Scientist: The target is YhcF, a bacterial GntR-family transcriptional regulator.

Target sequence: MILELTNDTPIYAQIAQAIEDNILKGIFKEEGVIPSTTEISVKFKINPATVAKGFNLLVDEGVIYKKRGVGMFVSTGSKNLLMEKRKDSFYKKYIVSLIEEAKRLDISTVDIINMIKKED

Starting minibinder: NEIEELREDYEEIMEDFREEFRRAEEKIASASSEEEREKHERYRALMTEAFRAFERDYLAELAAAQ

Predicted structure:
């Protein structure tokens, strides 16, 4: 697991994001074991409470689950759940902002489409 | 309340630590080489240091909340 912390967002959210990314990439398999809160805390020198908070976000969403005495595991269906979550946010984060700025700059829909095709 | 939430979070994190500590001790006892044993002993020491620091921070936070 690769984790490069930034100061832009809360560390617990970055931990949750890193776990989600490894699930989406297939590095963490569904029903497979993932690193423990303790392992991440020690490896990356992050306060255990902060790591636990990141894990609990994913547990609450049903992305991962704990088997007491055994470890943390990726829930069945997590890859699809995460993909749908990212698709739902894609429009709001990128498309809406693109259209709003295009309106401010008087860029037409046709021009936007041509810009996209140029980069495709 | 805030104090009860702090204690619940602390207990959950310490339970995870105790489980991981126990696993490390099992790996130390079953190590097949000196090199493997030293690796697990170092991990045990590092997690102990991390959780002593966490406990100090928790106790300070608890005192500040009272």
């Amino acid at each position: 697991m690769i984790l490069e912390l930034t100061n832009d967002t809360p560390i617990y959210a970055q931990i949750a994001q890193a776990i989600e990314d490894n699930i989406l990439k297939g590095i963490f398999k569904e029903e497979g074991v993932i690193p423990s809160t303790t392992e991440i805390s020690v490896k990356f020198k992050i306060n255990p409470a902060t790591v636990a908070k990141g894990f609990n976000l994913l547990v609450d969403e049903g992305v991962i689950y704990k088997k007491r005495g055994v470890g943390m595991f990726v829930s069945t269906g997590s890859k699809n759940l995460l993909m749908e979550k990212r698709k739902d946010s894609f429009y709001k984060k990128y498309i809406v902002s693109l259209i709003e700025e295009a309106k401010r700059l008087d860029i037409s829909t046709v021009d936007i489409i041509n810009m996209i095709k140029k980069e495709d | 309340n805030e104090i009860e939430e702090l204690r619940e979070d602390y207990e959950e994190i310490m339970e995870d630590f105790r489980e991981e500590f126990r696993r490390a001790e099992e790996k130390i006892a079953s190590a097949s080489s000196e090199e493997e044993r030293e690796k697990h002993e170092r991990y045990r020491a590092l997690m102990t240091e991390a959780f002593r620091a966490f406990e100090r921070d928790y106790l300070a936070e608890l005192a500040a909340a009272q």

Colleague: All structures and binding effects here are predictions from modeling, not measurements.

Scientist: What do p.Arg7Lys, p.Arg23Ala and p.Phe54Tyr do to the binder?

Colleague: They are predicted to stabilize the complex, and become the running best. Tyr54, on helix 2, keeps phenylalanine's packing against target Pro48 and Ala49. On helix 1, position 7 has no steady contact either way, and Ala23 gives up backbone hydrogen bonds to target Gly69 and Val70. Binder Tyr43 gains one to target Glu39, but the contacts don't clearly explain the improvement.

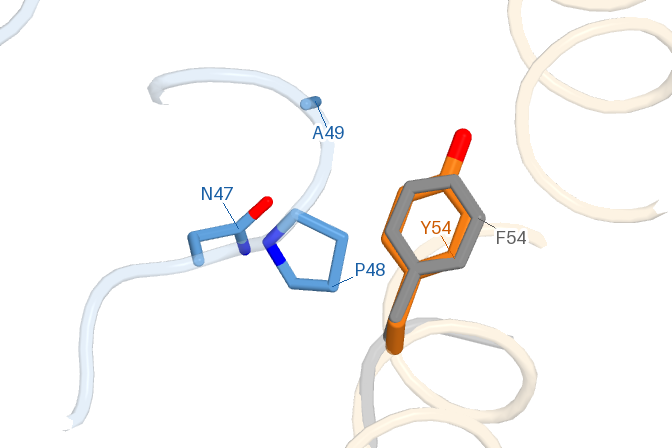
Here p.Phe54Tyr sits beside target Asn47, Pro48 and Ala49, with the old side chain gray, the new orange and target residues blue. Here and below, any dashes link polar atoms that lie close in one sampled model; the text follows the consensus of the predictions, so the two can differ.

Scientist: Building on that, what about p.Glu15Asp, p.Glu20Met and p.Tyr43Phe?

Colleague: Predicted binding weakens sharply, with no reliable docking. Glu15 only grazed target Arg68, but Glu20 and Tyr43 hydrogen-bonded to target Ser36 and Glu39, respectively. Their replacements cannot make those bonds, which may matter.

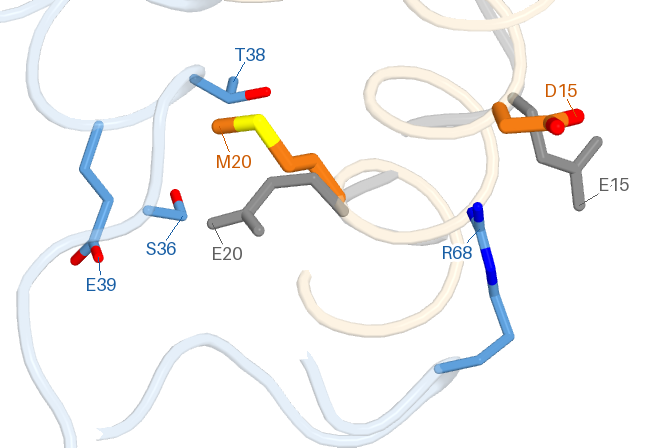
Overlaid on the earlier pose, p.Glu20Met and p.Glu15Asp appear with target Ser36, Thr38, Glu39 and Arg68.

Scientist: And p.Asp16Glu with p.Phe17Met?

Colleague: That variant is less likely to bind, by the model. Met17 packs against target Thr38 more than phenylalanine did, but Glu16 loses aspartate's salt bridges to target Lys66 and Arg68. The charge is unchanged, so the extra length may fit poorly.

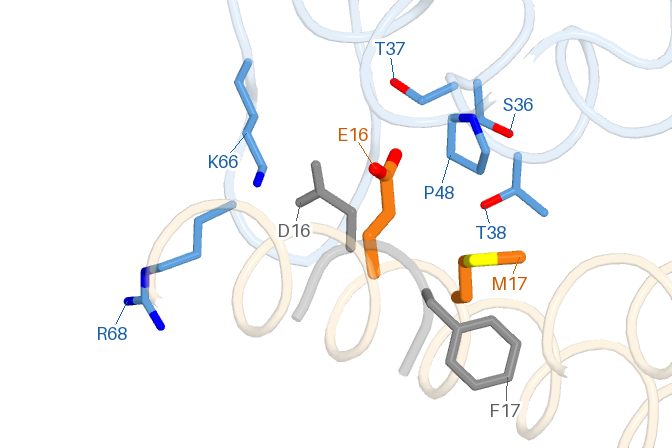
The substitutions p.Asp16Glu and p.Phe17Met are shown with target Thr38, Lys66 and Arg68.

Scientist: How do p.Glu12Ser, p.Glu19Met and p.Glu20Val fare?

Colleague: They are predicted to destabilize the complex greatly, leaving its arrangement uncertain. Three acids leave helix 1, removing Glu19's salt bridge to target Arg68 and Glu20's bond to target Ser36. Those may have helped orient the helix.

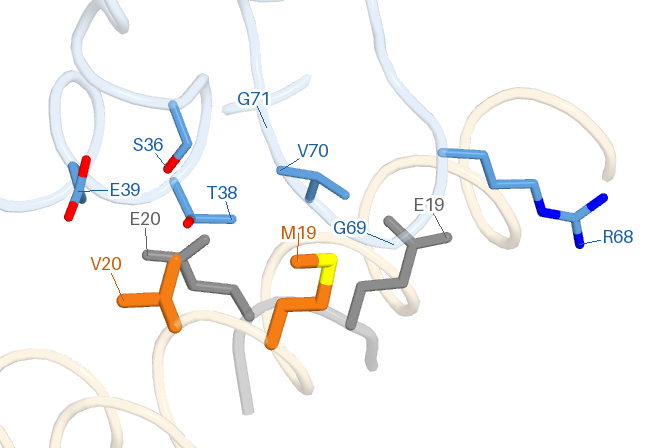
Target Ser36, Thr38, Glu39 and Arg68 accompany p.Glu20Val and p.Glu19Met.

Scientist: What happens with p.Glu20Ala, p.Leu46Thr and p.Ala50Val?

Colleague: Predicted binding strengthens greatly, giving a new running best. Val50 reaches target Ser41, Lys45 and Pro48, where alanine had no steady contact. Thr46 retains target Val42 and adds Lys45. Ala20 drops the bond to target Ser36 but removes a negative charge near target Glu39. Fuller packing and less repulsion plausibly contribute, though both earlier variants lacking that charge fared badly.

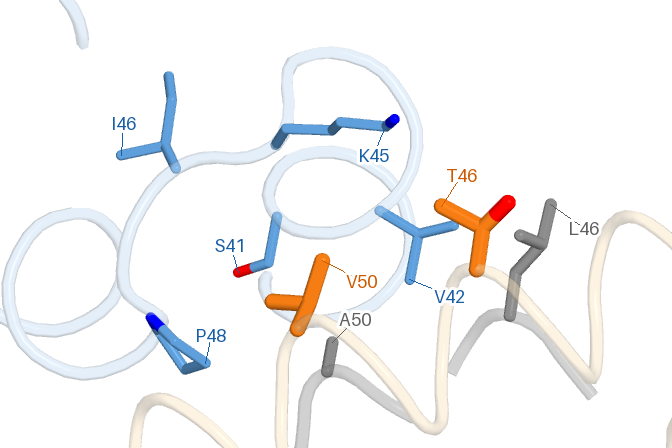
Target Ser41, Val42, Lys45 and Pro48 are drawn around p.Ala50Val and p.Leu46Thr.

Scientist: From there, what about p.Asp16Glu, p.Glu49His and p.Phe51Met?

Colleague: By the model, binding is much less likely. Position 16 trades a salt bridge with target Lys66 for a hydrogen bond to Thr38, and position 49 loses a marginal touch on target Lys45. Met51 loses phenylalanine's packing against target Thr38 and Pro48, perhaps because a flexible chain replaces a broad ring poorly.

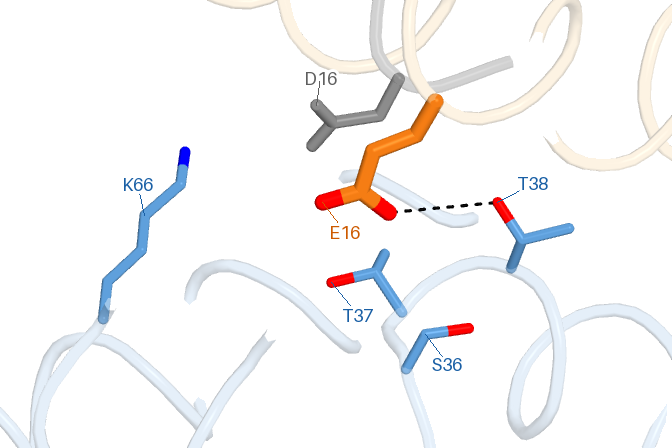
This view shows p.Asp16Glu with target Ser36, Thr37, Thr38 and Lys66.

Scientist: Suppose we take p.Ile13Met, p.Phe51Val and p.Tyr54Arg?

Colleague: The predicted complex is severely destabilized, with no dependable pose. All three original side chains packed against target Pro48. Shrinking one ring and replacing another with a charge probably dismantles that nonpolar cluster.

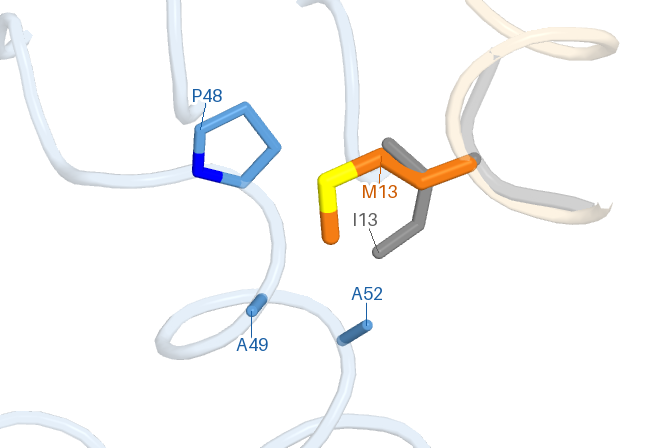
Laid onto the earlier pose, p.Ile13Met appears with target Pro48, Ala49 and Ala52.

Scientist: And p.Ala20Phe with p.Val50Gln?

Colleague: The pair is predicted to weaken binding greatly, and the binder's placement becomes uncertain. Phenylalanine may crowd target Thr38, which alanine just brushed, or flexible, polar glutamine may fail to replace valine's packing against target Ser41, Lys45 and Pro48.

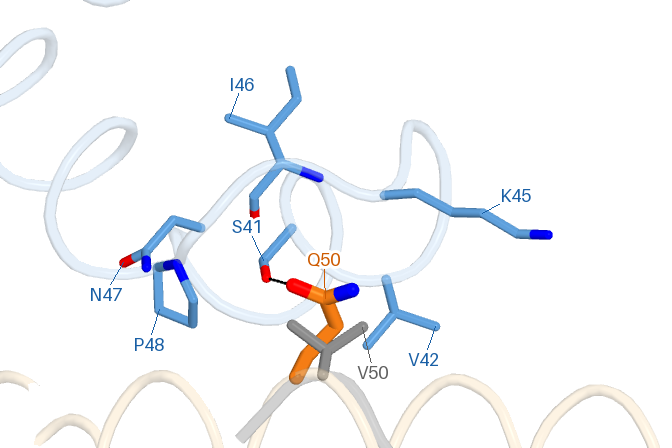
The substitution p.Val50Gln is drawn with target Ser41, Lys45 and Pro48.

Scientist: What comes of p.Asp16Ser, p.Glu49Lys and p.Tyr54Trp?

Colleague: This variant is far less likely to bind, by the model. Ser16 hydrogen-bonds to target Thr38 instead of pairing with Lys66. Lys49 has no steady contact, and bulkier Trp54 keeps target Pro48 but loses Ala49. Binder Thr46 and Val50 also shed contacts, suggesting that helix 2 sits less snugly.

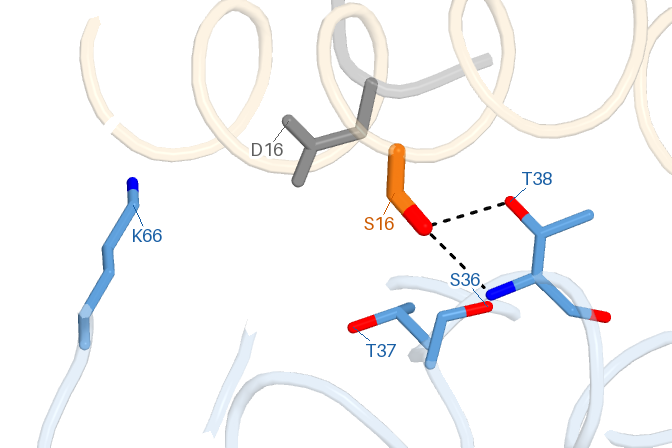
Here p.Asp16Ser appears with target Ser36, Thr37, Thr38 and Lys66.

Scientist: How about p.Ala20Ser, p.Tyr43Phe and p.Phe51Tyr?

Colleague: Predicted binding is essentially unchanged, so the running best stays. Both rings preserve their packing, Phe43 against target Val42 and Tyr51 against target Thr38 and Pro48. Ser20 and Tyr51 add hydrogen bonds to Thr38, which may merely replace bonds to water.

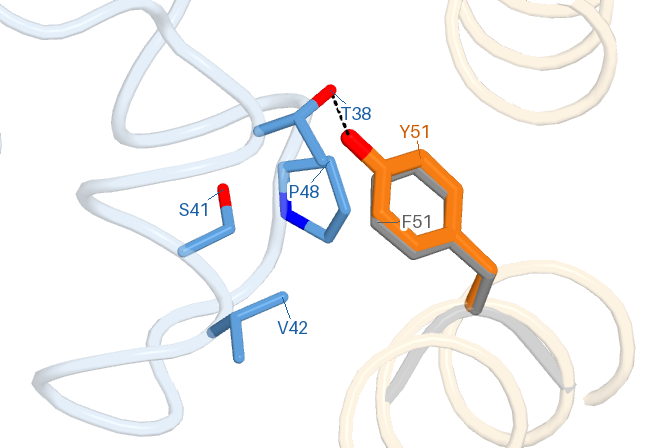
Target Thr38, Ser41, Val42 and Pro48 are shown around p.Phe51Tyr.

Scientist: What of p.Glu12Tyr with p.Phe51Met?

Colleague: They are predicted to destabilize the complex. Tyr12 packs against target Thr37 and Lys66 in place of a salt bridge to that lysine. Met51 again makes no steady contact, a loss the new packing apparently cannot offset.

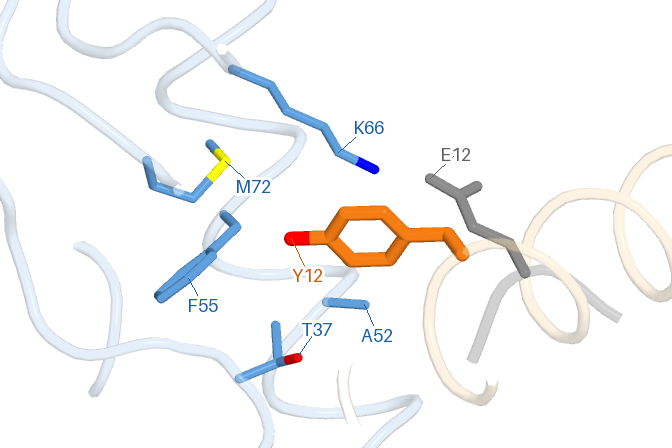
This close-up shows p.Glu12Tyr with target Thr37, Phe55, Lys66 and Met72.

Scientist: And p.Glu12Asp, p.Thr46Glu and p.Val50His?

Colleague: The model finds binding about equally likely, and the running best holds. Asp12 loses the bridge to target Lys66, and Glu46 only skims target Val42. His50 packs more widely than valine and hydrogen-bonds to the backbone of target Ser41 and Ile46, so gains and losses may cancel.

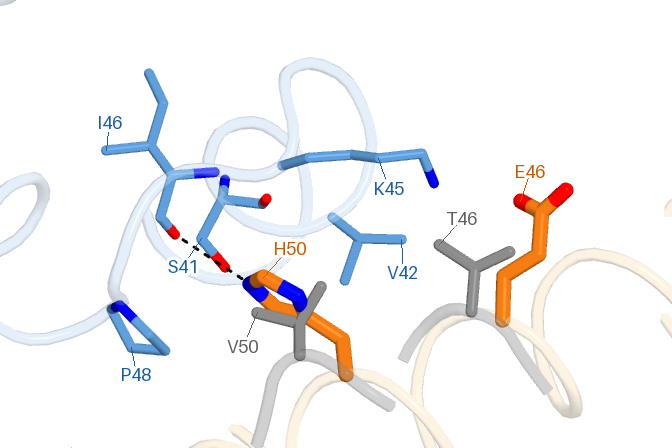
Target Ser41, Val42, Lys45, Ile46 and Pro48 accompany p.Val50His and p.Thr46Glu.

Scientist: What do p.Tyr43Lys and p.Met47Ile do?

Colleague: They are predicted to weaken binding substantially. Both original residues rested against target Val42. Ile47 still does, but Lys43 loses contact, suggesting that this nonpolar spot prefers a ring to a charged chain.

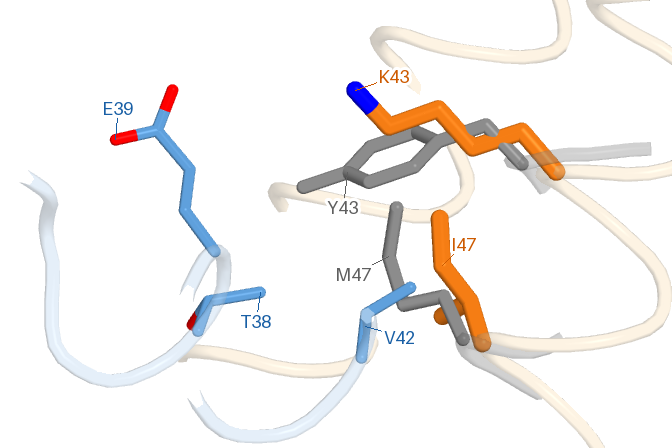
Both p.Tyr43Lys and p.Met47Ile are shown with target Thr38, Glu39 and Val42.

Scientist: How do p.Glu4Gln and p.Arg56Lys compare?

Colleague: Predicted stability hardly moves, and neither is kept. These positions have no steady target contact before or after, which fits that result.

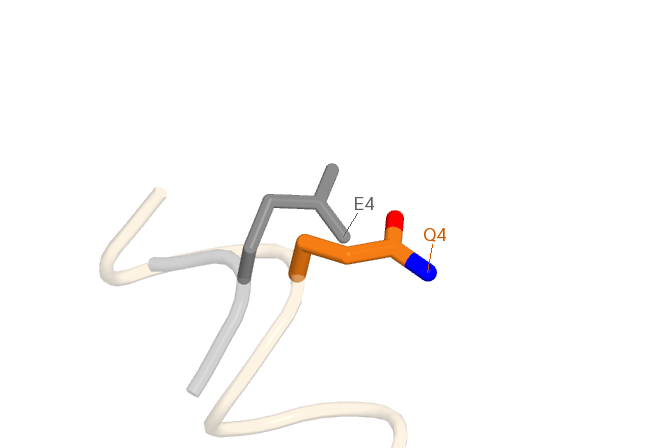
The substitution p.Glu4Gln is shown, with no target residue near enough to draw.

Scientist: What about p.Ile13Phe with p.Tyr43Met?

Colleague: Binding becomes far less likely, by the model, and no convincing pose emerges. Phenylalanine may be too bulky where isoleucine met target Pro48 and Ala49, while methionine removes the ring against target Val42. Either could be responsible.

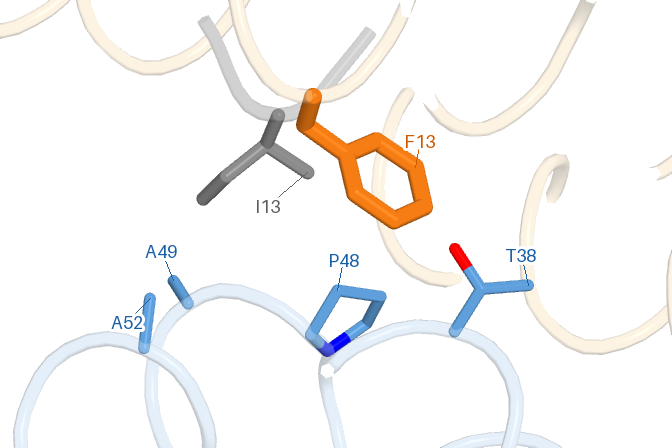
Here p.Ile13Phe is drawn with target Thr38, Pro48, Ala49 and Ala52.

Scientist: And p.Asp9Gln with p.Met47Leu?

Colleague: These are predicted to strengthen binding, and form the new running best. Gln9 lightly touches target Ala49 and Ala52, where aspartate had no steady contact. Leu47 keeps methionine's packing against target Val42, perhaps with less flexibility to lose. Binder Tyr54 gains target Asn47 while Val50 loses target Pro48, so the contacts only partly explain the gain.

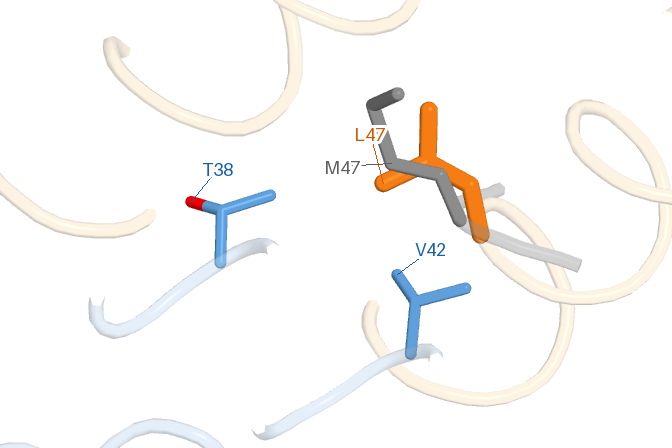
Target Thr38 and Val42 appear beside p.Met47Leu.

Scientist: On that background, what do p.Asp16Glu and p.Phe51Met do?

Colleague: They are predicted to destabilize the complex greatly. Glu16 hydrogen-bonds to target Thr38, which aspartate now only brushed. But Met51 loses target Thr38 and Pro48, and binder Val50 and Tyr54 lose packing too. The missing ring is a plausible cause, although every variant with Glu16 also fares worse.

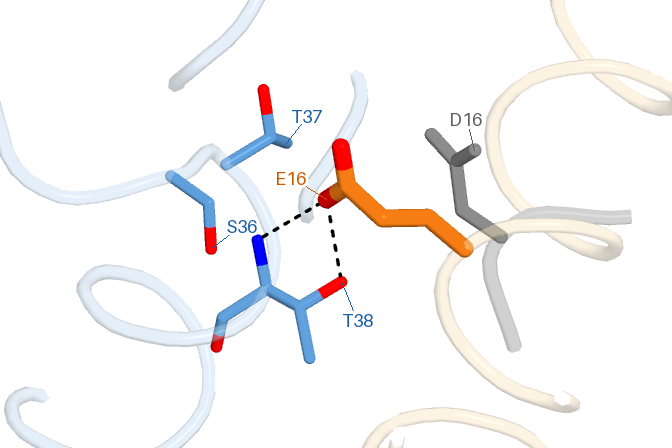
This view places p.Asp16Glu beside target Ser36, Thr37 and Thr38.

Scientist: Which design is best overall?

Colleague: The one combining p.Arg7Lys, p.Asp9Gln, p.Glu20Ala, p.Arg23Ala, p.Leu46Thr, p.Met47Leu, p.Ala50Val and p.Phe54Tyr. It has a confidently modeled interface and is predicted to bind far better than the start.

Its sequence: NEIEELKEQYEEIMEDFREAFRAAEEKIASASSEEEREKHERYRATLTEVFRAYERDYLAELAAAQ

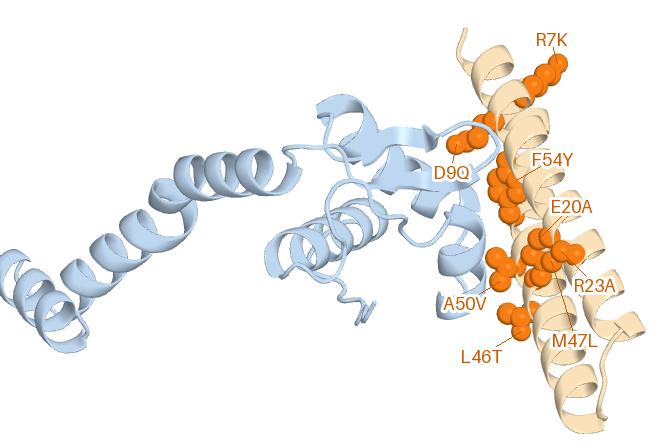
The final complex shows the target pale blue, the binder pale orange and side chains differing from the start as orange spheres.

Scientist: So what does this target want from a binder?

Colleague: The predictions favor close, largely nonpolar packing, mostly from helix 2, though grouped substitutions leave individual credit uncertain. Binder Ile13 and Tyr54 cover target Pro48 and Ala49, while phenylalanine or tyrosine at 51 spans target Thr38 and Pro48. Target Val42 suits an aromatic ring at 43, leucine at 47 and threonine at 46. Position 50 favors valine, or possibly histidine, against target Ser41 and Lys45. Position 20 does best small and uncharged, and 16 as aspartate.

The predictions argue against losing the rings at 43, 51 or 54, enlarging 13 or 54, and trading packing for extra hydrogen bonds to target Thr38.